The target is a DUF86 domain-containing protein from Bacteroidota.

Target sequence: MPSVRRLKKDIDCLVFEVISDCFSFGKLHPDEKAEEVTEIISDAVILRNDLISRVNNPAKGDDPAIKKTHFRNVTRDLYIGVDRLFSRLSNLAPKR

Starting binder sequence: NDDPNLTPEEKAVDAQVEVAWQMRAQAVALLKQLSAKQITPELLDKIHTAFTKLLDAVMNPSTLHKADELQKEVQALIDELKKMVEEKKAAQ

Predicted structure:
Amino acid sequence: MPSVRRLKKDIDCLVFEVISDCFSFGKLHPDEKAEEVTEIISDAVILRNDLISRVNNPAKGDDPAIKKTHFRNVTRDLYIGVDRLFSRLSNLAPKR
Amino acid sequence: NDDPNLTPEEKAVDAQVEVAWQMRAQAVALLKQLSAKQITPELLDKIHTAFTKLLDAVMNPSTLHKADELQKEVQALIDELKKMVEEKKAAQ
Repeated sequence: MPSVRRLKKDIDCLVFEVISDCFSFGKLHPDEKAEEVTEIISDAVILRNDLISRVNNPAKGDDPAIKKTHFRNVTRDLYIGVDRLFSRLSNLAPKR
Repeated sequence: NDDPNLTPEEKAVDAQVEVAWQMRAQAVALLKQLSAKQITPELLDKIHTAFTKLLDAVMNPSTLHKADELQKEVQALIDELKKMVEEKKAAQ
């Protein structure tokens, strides 16, 4: 099981990648979908803060097996959340 | 985080990373209040560059001493965003 500090770094790095792609989209498509892009950035920050809060506040009084499941769920939700954010951004791109 | 093996330096890094993300959340909340025409590529580049520099600096103990200067730059951007929001309100 990865350390808590490594999991926090993974959360921050993946969410930062989404945010970086959002800013790149905004630069390539000025005035286009700016409100939608900003909403994706906002949702990325919300996802990051939610996942960090859950890492910092595992279920109290739990045995090690329940703690392991908690951190696995955080990891699963990270990848699902990031994938959904990337998909939302991709769907804003003009079709060719 | 209650990891008993964190050094004082690692704790300081973690605290400053949280401050940087809190400032980012504030900036994004202000961005959401701007009109689409106010959200220019130049503004987006300025914001992203400033937060990237701050986050890179606070993630390592060896560069943590740069945090105060970079936080002032980020705070200046937040103040600029606040002024842009007030200008939009005055124009309405």

All structures and outcomes here are computed predictions, and none has been measured.

## Positions 18, 31 and 39

What is the verdict on changing the binder's Glu18 to Met, Leu31 to Lys and Ile39 to Leu? Strongly detrimental, by prediction. In the incumbent, our best design so far, Glu18 forms a salt bridge with target Arg48, Leu31 grazes target Thr38, and Ile39 rests on target Ala34. Methionine cannot keep that bridge, but the mutant has no reliable placement on the target, so we cannot apportion blame.

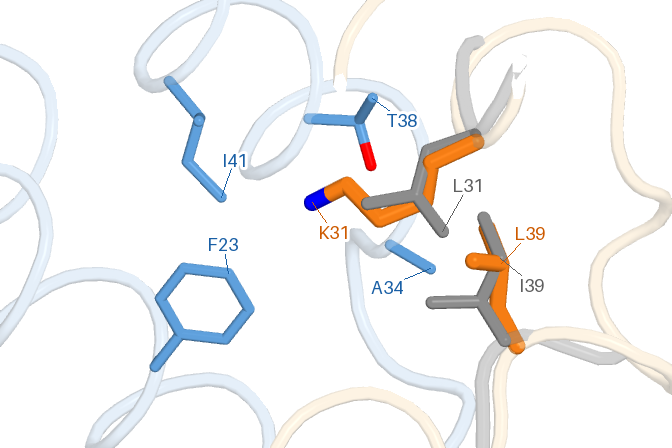
Ile39 to Leu and Leu31 to Lys overlaid on the incumbent's pose near Phe23, Ala34, Thr38 and Ile41, with old side chains gray, new ones orange and target residues blue. These views use one predicted model apiece and draw its polar contacts as dashes; the description keeps to bonds found in a majority of the models.

## Positions 17, 25 and 45

What do Val17 to Gly, Ala25 to Val and Asp45 to Leu do to predicted binding? It becomes much weaker, with no convincing complex. Val17 and Ala25 only brush the target, whereas Asp45, in the binder's second helix, pairs with target Lys27. Leucine forfeits that charge, and glycine may loosen the first helix.

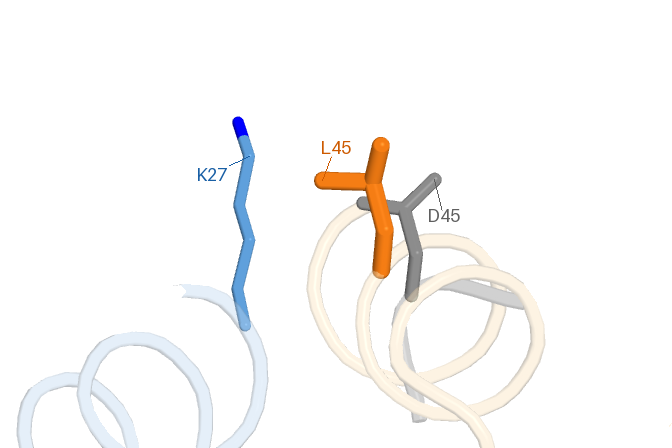
Asp45 to Leu beside target Lys27.

## Positions 10, 14 and 18

If we introduce Glu10 to Gln, Asp14 to Asn and Glu18 to Lys, should we expect improvement? No, expect a steep decline and an uncertain pose. These first-helix acids face target arginines: Glu10 lies against Arg5, Asp14 forms a salt bridge with it, and Glu18 bridges to Arg48. Neutralizing two and reversing the third probably spoils the charge match.

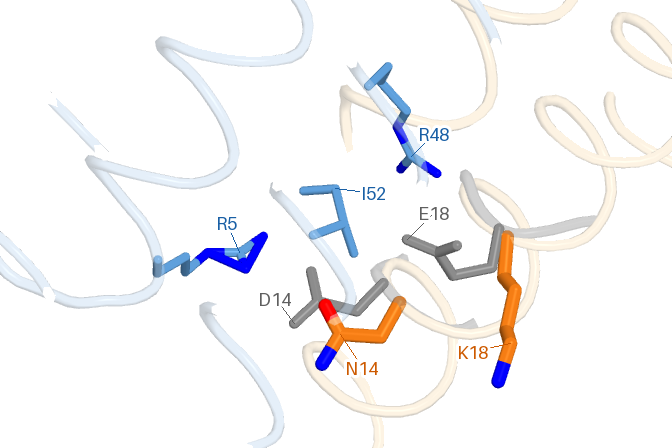
Glu18 to Lys and Asp14 to Asn overlaid on the incumbent's pose near target Arg5, Arg48 and Ile52.

## Positions 36, 41 and 48

Do Ala36 to Asn, Pro41 to Tyr and His48 to Leu reduce predicted affinity? Yes, sharply, leaving no dependable pose. Ala36 is peripheral, but Pro41 sits against target Lys27 and Pro30. His48 nestles against target Phe16, Ser20 and Phe23 and hydrogen-bonds to Ser20. Leucine's side chain cannot make that bond, and tyrosine may be too large for the proline's place.

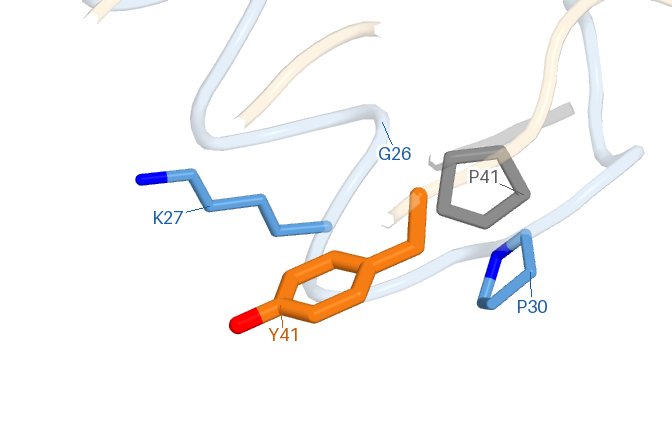
Pro41 to Tyr beside target Gly26, Lys27 and Pro30.

## Position 31

And the verdict on Leu31 to Phe alone? Very harmful in the prediction, which no longer settles on a complex. Leucine only grazes target Thr38, so lost contact explains little. Perhaps its particular shape matters to how the first helix packs.

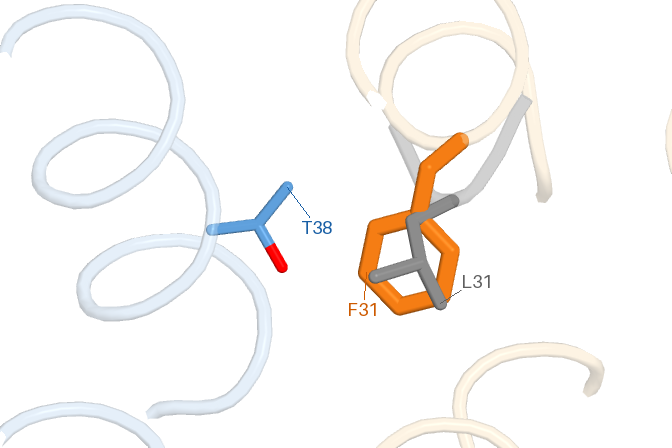
Leu31 to Phe beside target Thr38.

## Positions 10, 14 and 44

What follows for binding from Glu10 to Gln, Asp14 to Glu and Leu44 to Ile? It is predicted to weaken greatly, and the placement becomes unreliable. These look gentle, yet they remove one charge near target Arg5, lengthen the side chain carrying another, and move a branch point against target Phe23 and Gly26. Any could be responsible.

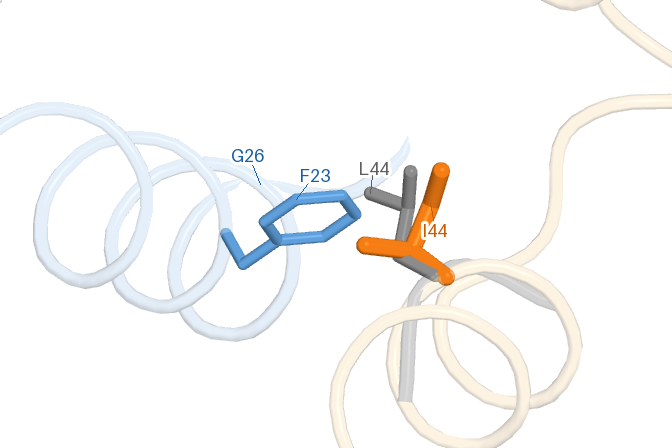
Leu44 to Ile overlaid on the incumbent's pose near target Phe23 and Gly26.

## Positions 1, 18 and 31

Should we expect a better binder from Asn1 to Gln, Glu18 to Asp and Leu31 to Trp? No, expect a far poorer one, without a credible pose. Asn1 hardly meets the target. Aspartate keeps the charge but may fall short of target Arg48, and tryptophan puts a ring near target Thr38, where phenylalanine has already fared badly.

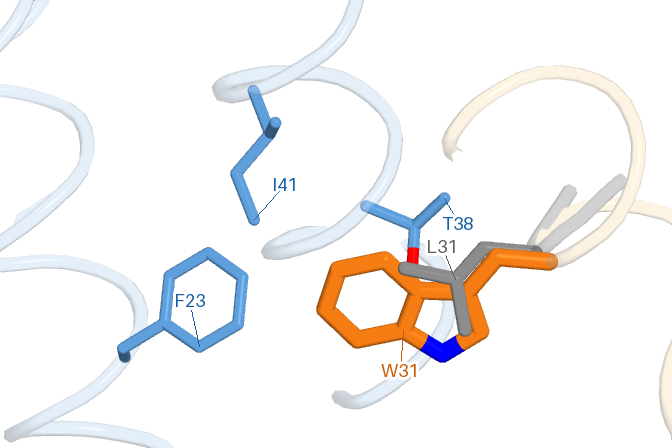
Leu31 to Trp among target Phe23, Thr38 and Ile41.

## Positions 18, 32 and 39

Do Glu18 to Phe, Lys32 to Asp and Ile39 to Leu lower computed affinity? Yes, severely, and no clear complex emerges. Lys32 lies along target Thr38 and Ser42 and pairs with Glu39, which aspartate would tend to repel. The bridge to target Arg48 is also forfeited, and the loop side chain on target Ala34 changes shape.

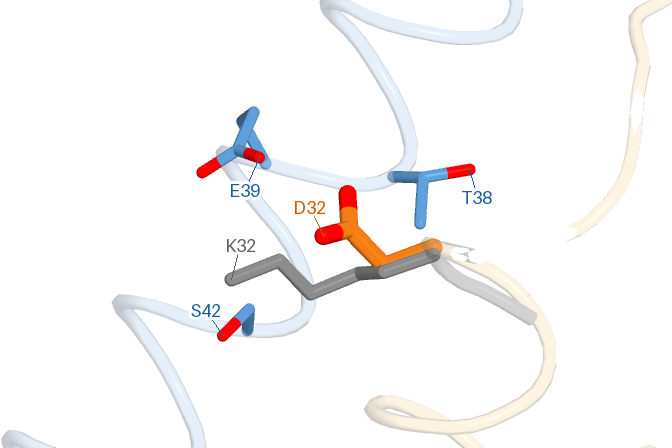
Lys32 to Asp overlaid on the incumbent's pose near target Thr38, Glu39 and Ser42.

## Position 1

How should we judge Asn1 to Lys? Strongly detrimental, as modelled, with no trustworthy pose. The binder's first residue only skims target Val4, Arg5, Lys8 and Asn56. Extra positive charge may be unwelcome beside that arginine and lysine, though such faint contacts hardly explain so large an effect.

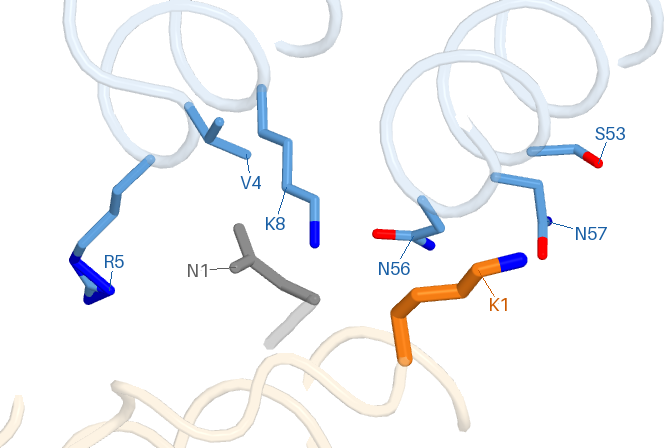
Asn1 to Lys overlaid on the incumbent's pose near target Val4, Arg5, Lys8, Ser53, Asn56 and Asn57.

## Position 54

What consequence does Leu54 to Trp have? Predicted binding becomes stronger, and this mutant is the new incumbent. Neither side chain at this second-helix position touches the target consistently, so contacts do not explain the gain. The larger ring might steady the binder's own fold.

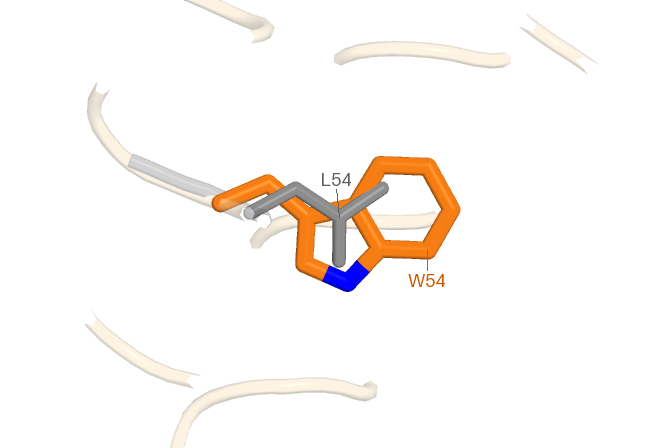
Leu54 to Trp, with no target residue near enough to draw.

## Positions 32, 55 and 65

With Lys32 to Pro, Leu55 to Ile and His65 to Glu, should we expect progress? No, expect a large setback. Proline gives up the bridge to target Glu39 and the packing on Ser42, barely reaches Thr38, and may distort the first helix. Position 55 loses its faint touch on target Phe16, while position 65 stays off the interface. Binder Trp21 gains a hydrogen bond to target Asp12, evidently too little to compensate.

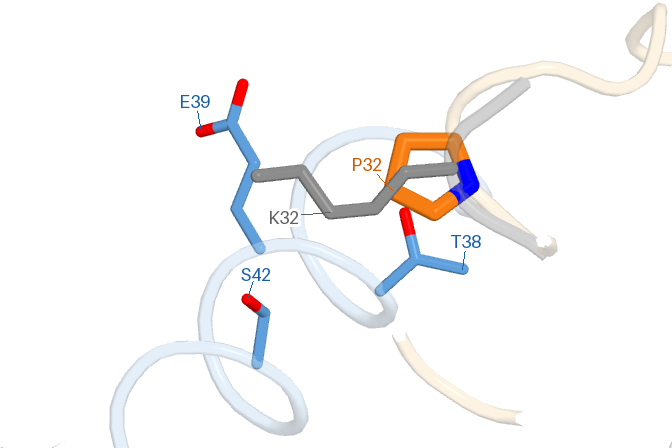
Lys32 to Pro beside target Thr38, Glu39 and Ser42.

## Positions 35, 44 and 55

Do Ser35 to Asp, Leu44 to Tyr and Leu55 to Ile reduce predicted affinity? No, they raise it, and all three are carried forward. Tyr44 keeps leucine's contacts with target Phe23 and Gly26 and also reaches Val37, while Asp35 and Ile55 make no steady contact. Binder Lys32 slips off target Ser42. Broader coverage by the ring is a plausible cause, though it is not tested alone.

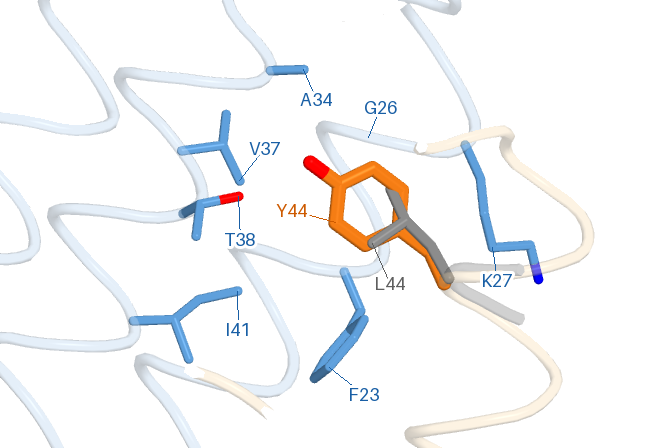
Leu44 to Tyr among target Phe23, Gly26, Lys27, Ala34, Val37, Thr38 and Ile41.

## Positions 12, 32 and 65

What is the verdict on Ala12 to Glu, Lys32 to Pro and His65 to Glu? Heavily detrimental, the prediction says, and the pose is uncertain. Ala12 and His65 have no steady target contact. Suspicion falls on the proline, which again removes the partner of target Glu39 and lacks the backbone hydrogen a helix uses for bonding.

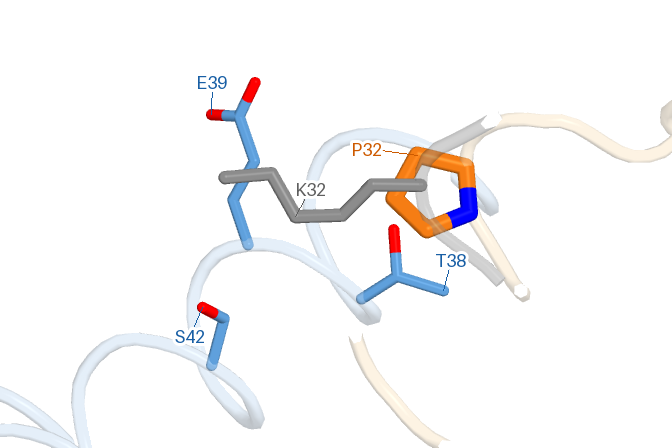
Lys32 to Pro near target Thr38, Glu39 and Ser42.

## Positions 28, 65 and 71

How does binding respond to Val28 to Ile, His65 to Glu and Gln71 to Ile? It is predicted to become much stronger, giving us a new incumbent. Ile28 meets target Ile41 and Ser42 as valine does, perhaps filling the space better. The other two substitutions lie in the third helix, off the interface.

Nearby contacts shift too. Binder Trp21 leaves target Asp12 and Val15 and hydrogen-bonds to Asn49, Leu31 settles onto target Thr38, and Lys32 regains target Ser42, while Glu10 leaves target Arg5. No single substitution can claim the credit.

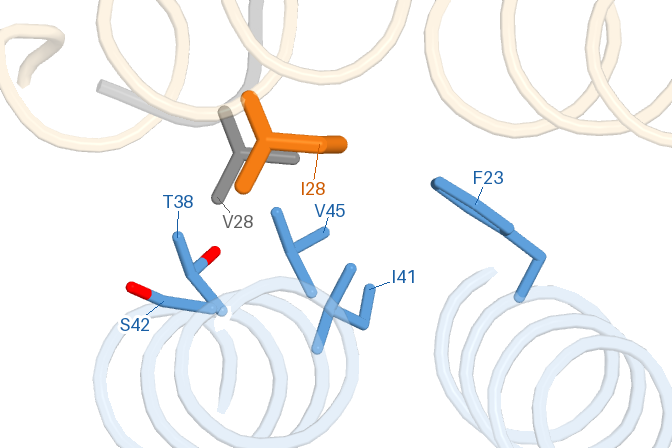
Val28 to Ile among target Phe23, Thr38, Ile41, Ser42 and Val45.

## Positions 31, 32 and 48

Would we expect Leu31 to Ser, Lys32 to Asn and His48 to Met to help? No, expect a sharp fall and no secure placement. Serine offers less surface to target Thr38, asparagine has no charge for Glu39, and methionine is a poor replacement for histidine's hydrogen bonds, now to both Ser20 and Lys27 of the target.

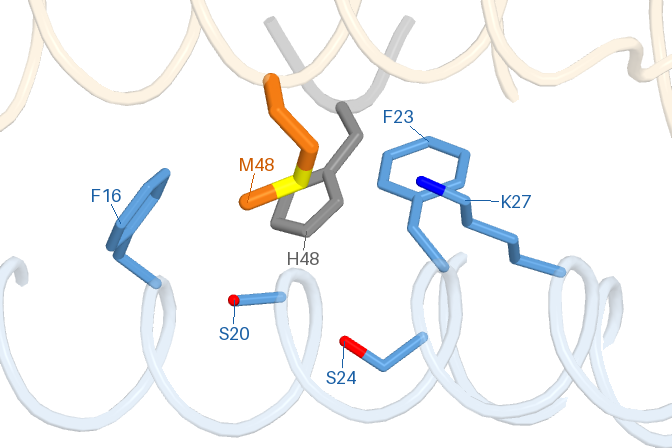
His48 to Met among target Phe16, Ser20, Phe23, Ser24 and Lys27.

## Position 39

Does Ile39 to Leu alone cost predicted affinity? Yes, a great deal. Leucine actually sits more firmly on target Ala34, but binder Leu31 loses target Thr38, and Trp21 swings from target Val45 and Asn49 back toward Asp12. The loop's altered shape may shift the whole first helix. This substitution could also have contributed to the two earlier declines that include it.

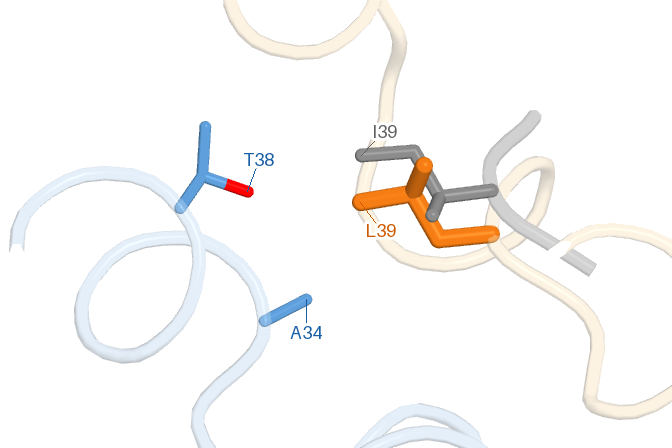
Ile39 to Leu beside target Ala34 and Thr38.

## Positions 32, 48 and 55

How do we rate Lys32 to Ala, His48 to Gly and Ile55 to Pro? Strongly detrimental to modelled binding. Ala32 loses the bridge to target Glu39, and Gly48 loses the hydrogen bonds to target Ser20 and Lys27. Ile55 by now packs against target Asp12 and Phe16, and proline keeps only Phe16. Glycine and proline may also weaken the second helix.

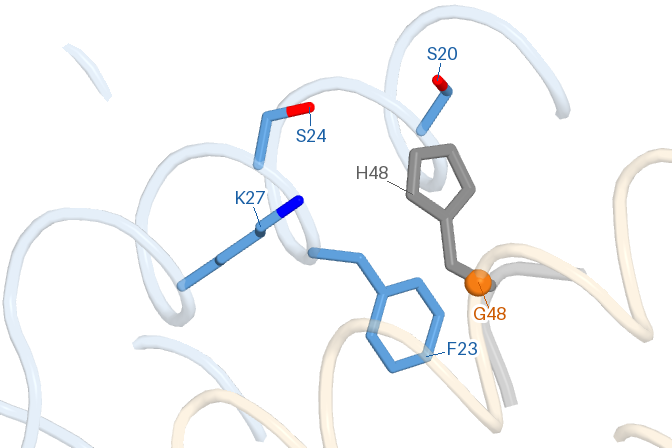
His48 to Gly beside target Ser20, Phe23, Ser24 and Lys27.

## Positions 44, 47 and 52

What effect do Tyr44 to Lys, Ile47 to Val and Thr52 to Lys have? Predicted binding becomes far weaker, with no believable pose. Tyr44 and Ile47 cover target Phe23, and Thr52 touches target Phe16. Smaller or charged replacements probably suit these rings poorly, and Lys44 would bring like charge near target Lys27.

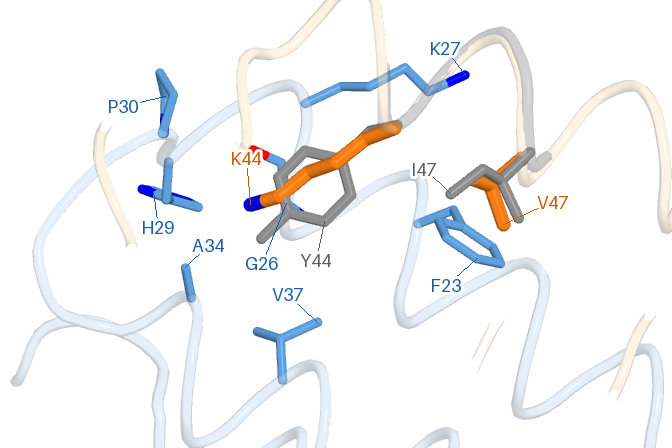
Tyr44 to Lys and Ile47 to Val overlaid on the incumbent's pose near target Phe23, Gly26, Lys27, Pro30 and Val37.

## What does this target want?

The best design combines Val28 to Ile, Ser35 to Asp, Leu44 to Tyr, Leu54 to Trp, Leu55 to Ile, His65 to Glu and Gln71 to Ile. It is predicted to bind far better than the start, with a confidently modelled interface.

Final binder sequence: NDDPNLTPEEKAVDAQVEVAWQMRAQAIALLKQLDAKQITPELYDKIHTAFTKWIDAVMNPSTLEKADELIKEVQALIDELKKMVEEKKAAQ

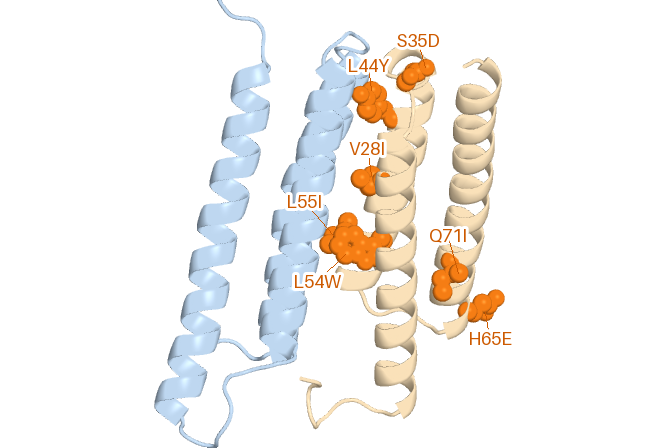
The final complex, with the target pale blue, the binder pale orange and side chains that differ from the start as orange spheres.

The predictions favor hydrophobic coverage of the target's helices. Binder Tyr44, Ile47 and Phe51 cover target Phe23, while Phe51, Thr52 and Ile55 meet target Phe16. Trp21 lies on target Ile19, Val45 and Arg48, Ile28 fits against target Ile41, and Trp54 ends up against target Asp12.

Around this core, the favored design matches charges: binder Asp14 to target Arg5, Glu18 to Arg48, Lys32 to Glu39 and Asp45 to Lys27. It also keeps histidine at position 48, which both packs and hydrogen-bonds. Mutants that disturb these residues all fare badly, though always with other substitutions present.

The predictions argue against removing or reversing those charges, and against putting glycine or proline within the contact helices. They speak most directly against Lys at position 1, Phe at 31 and Leu at 39, each costly by itself even though the original residue only lightly touches the target.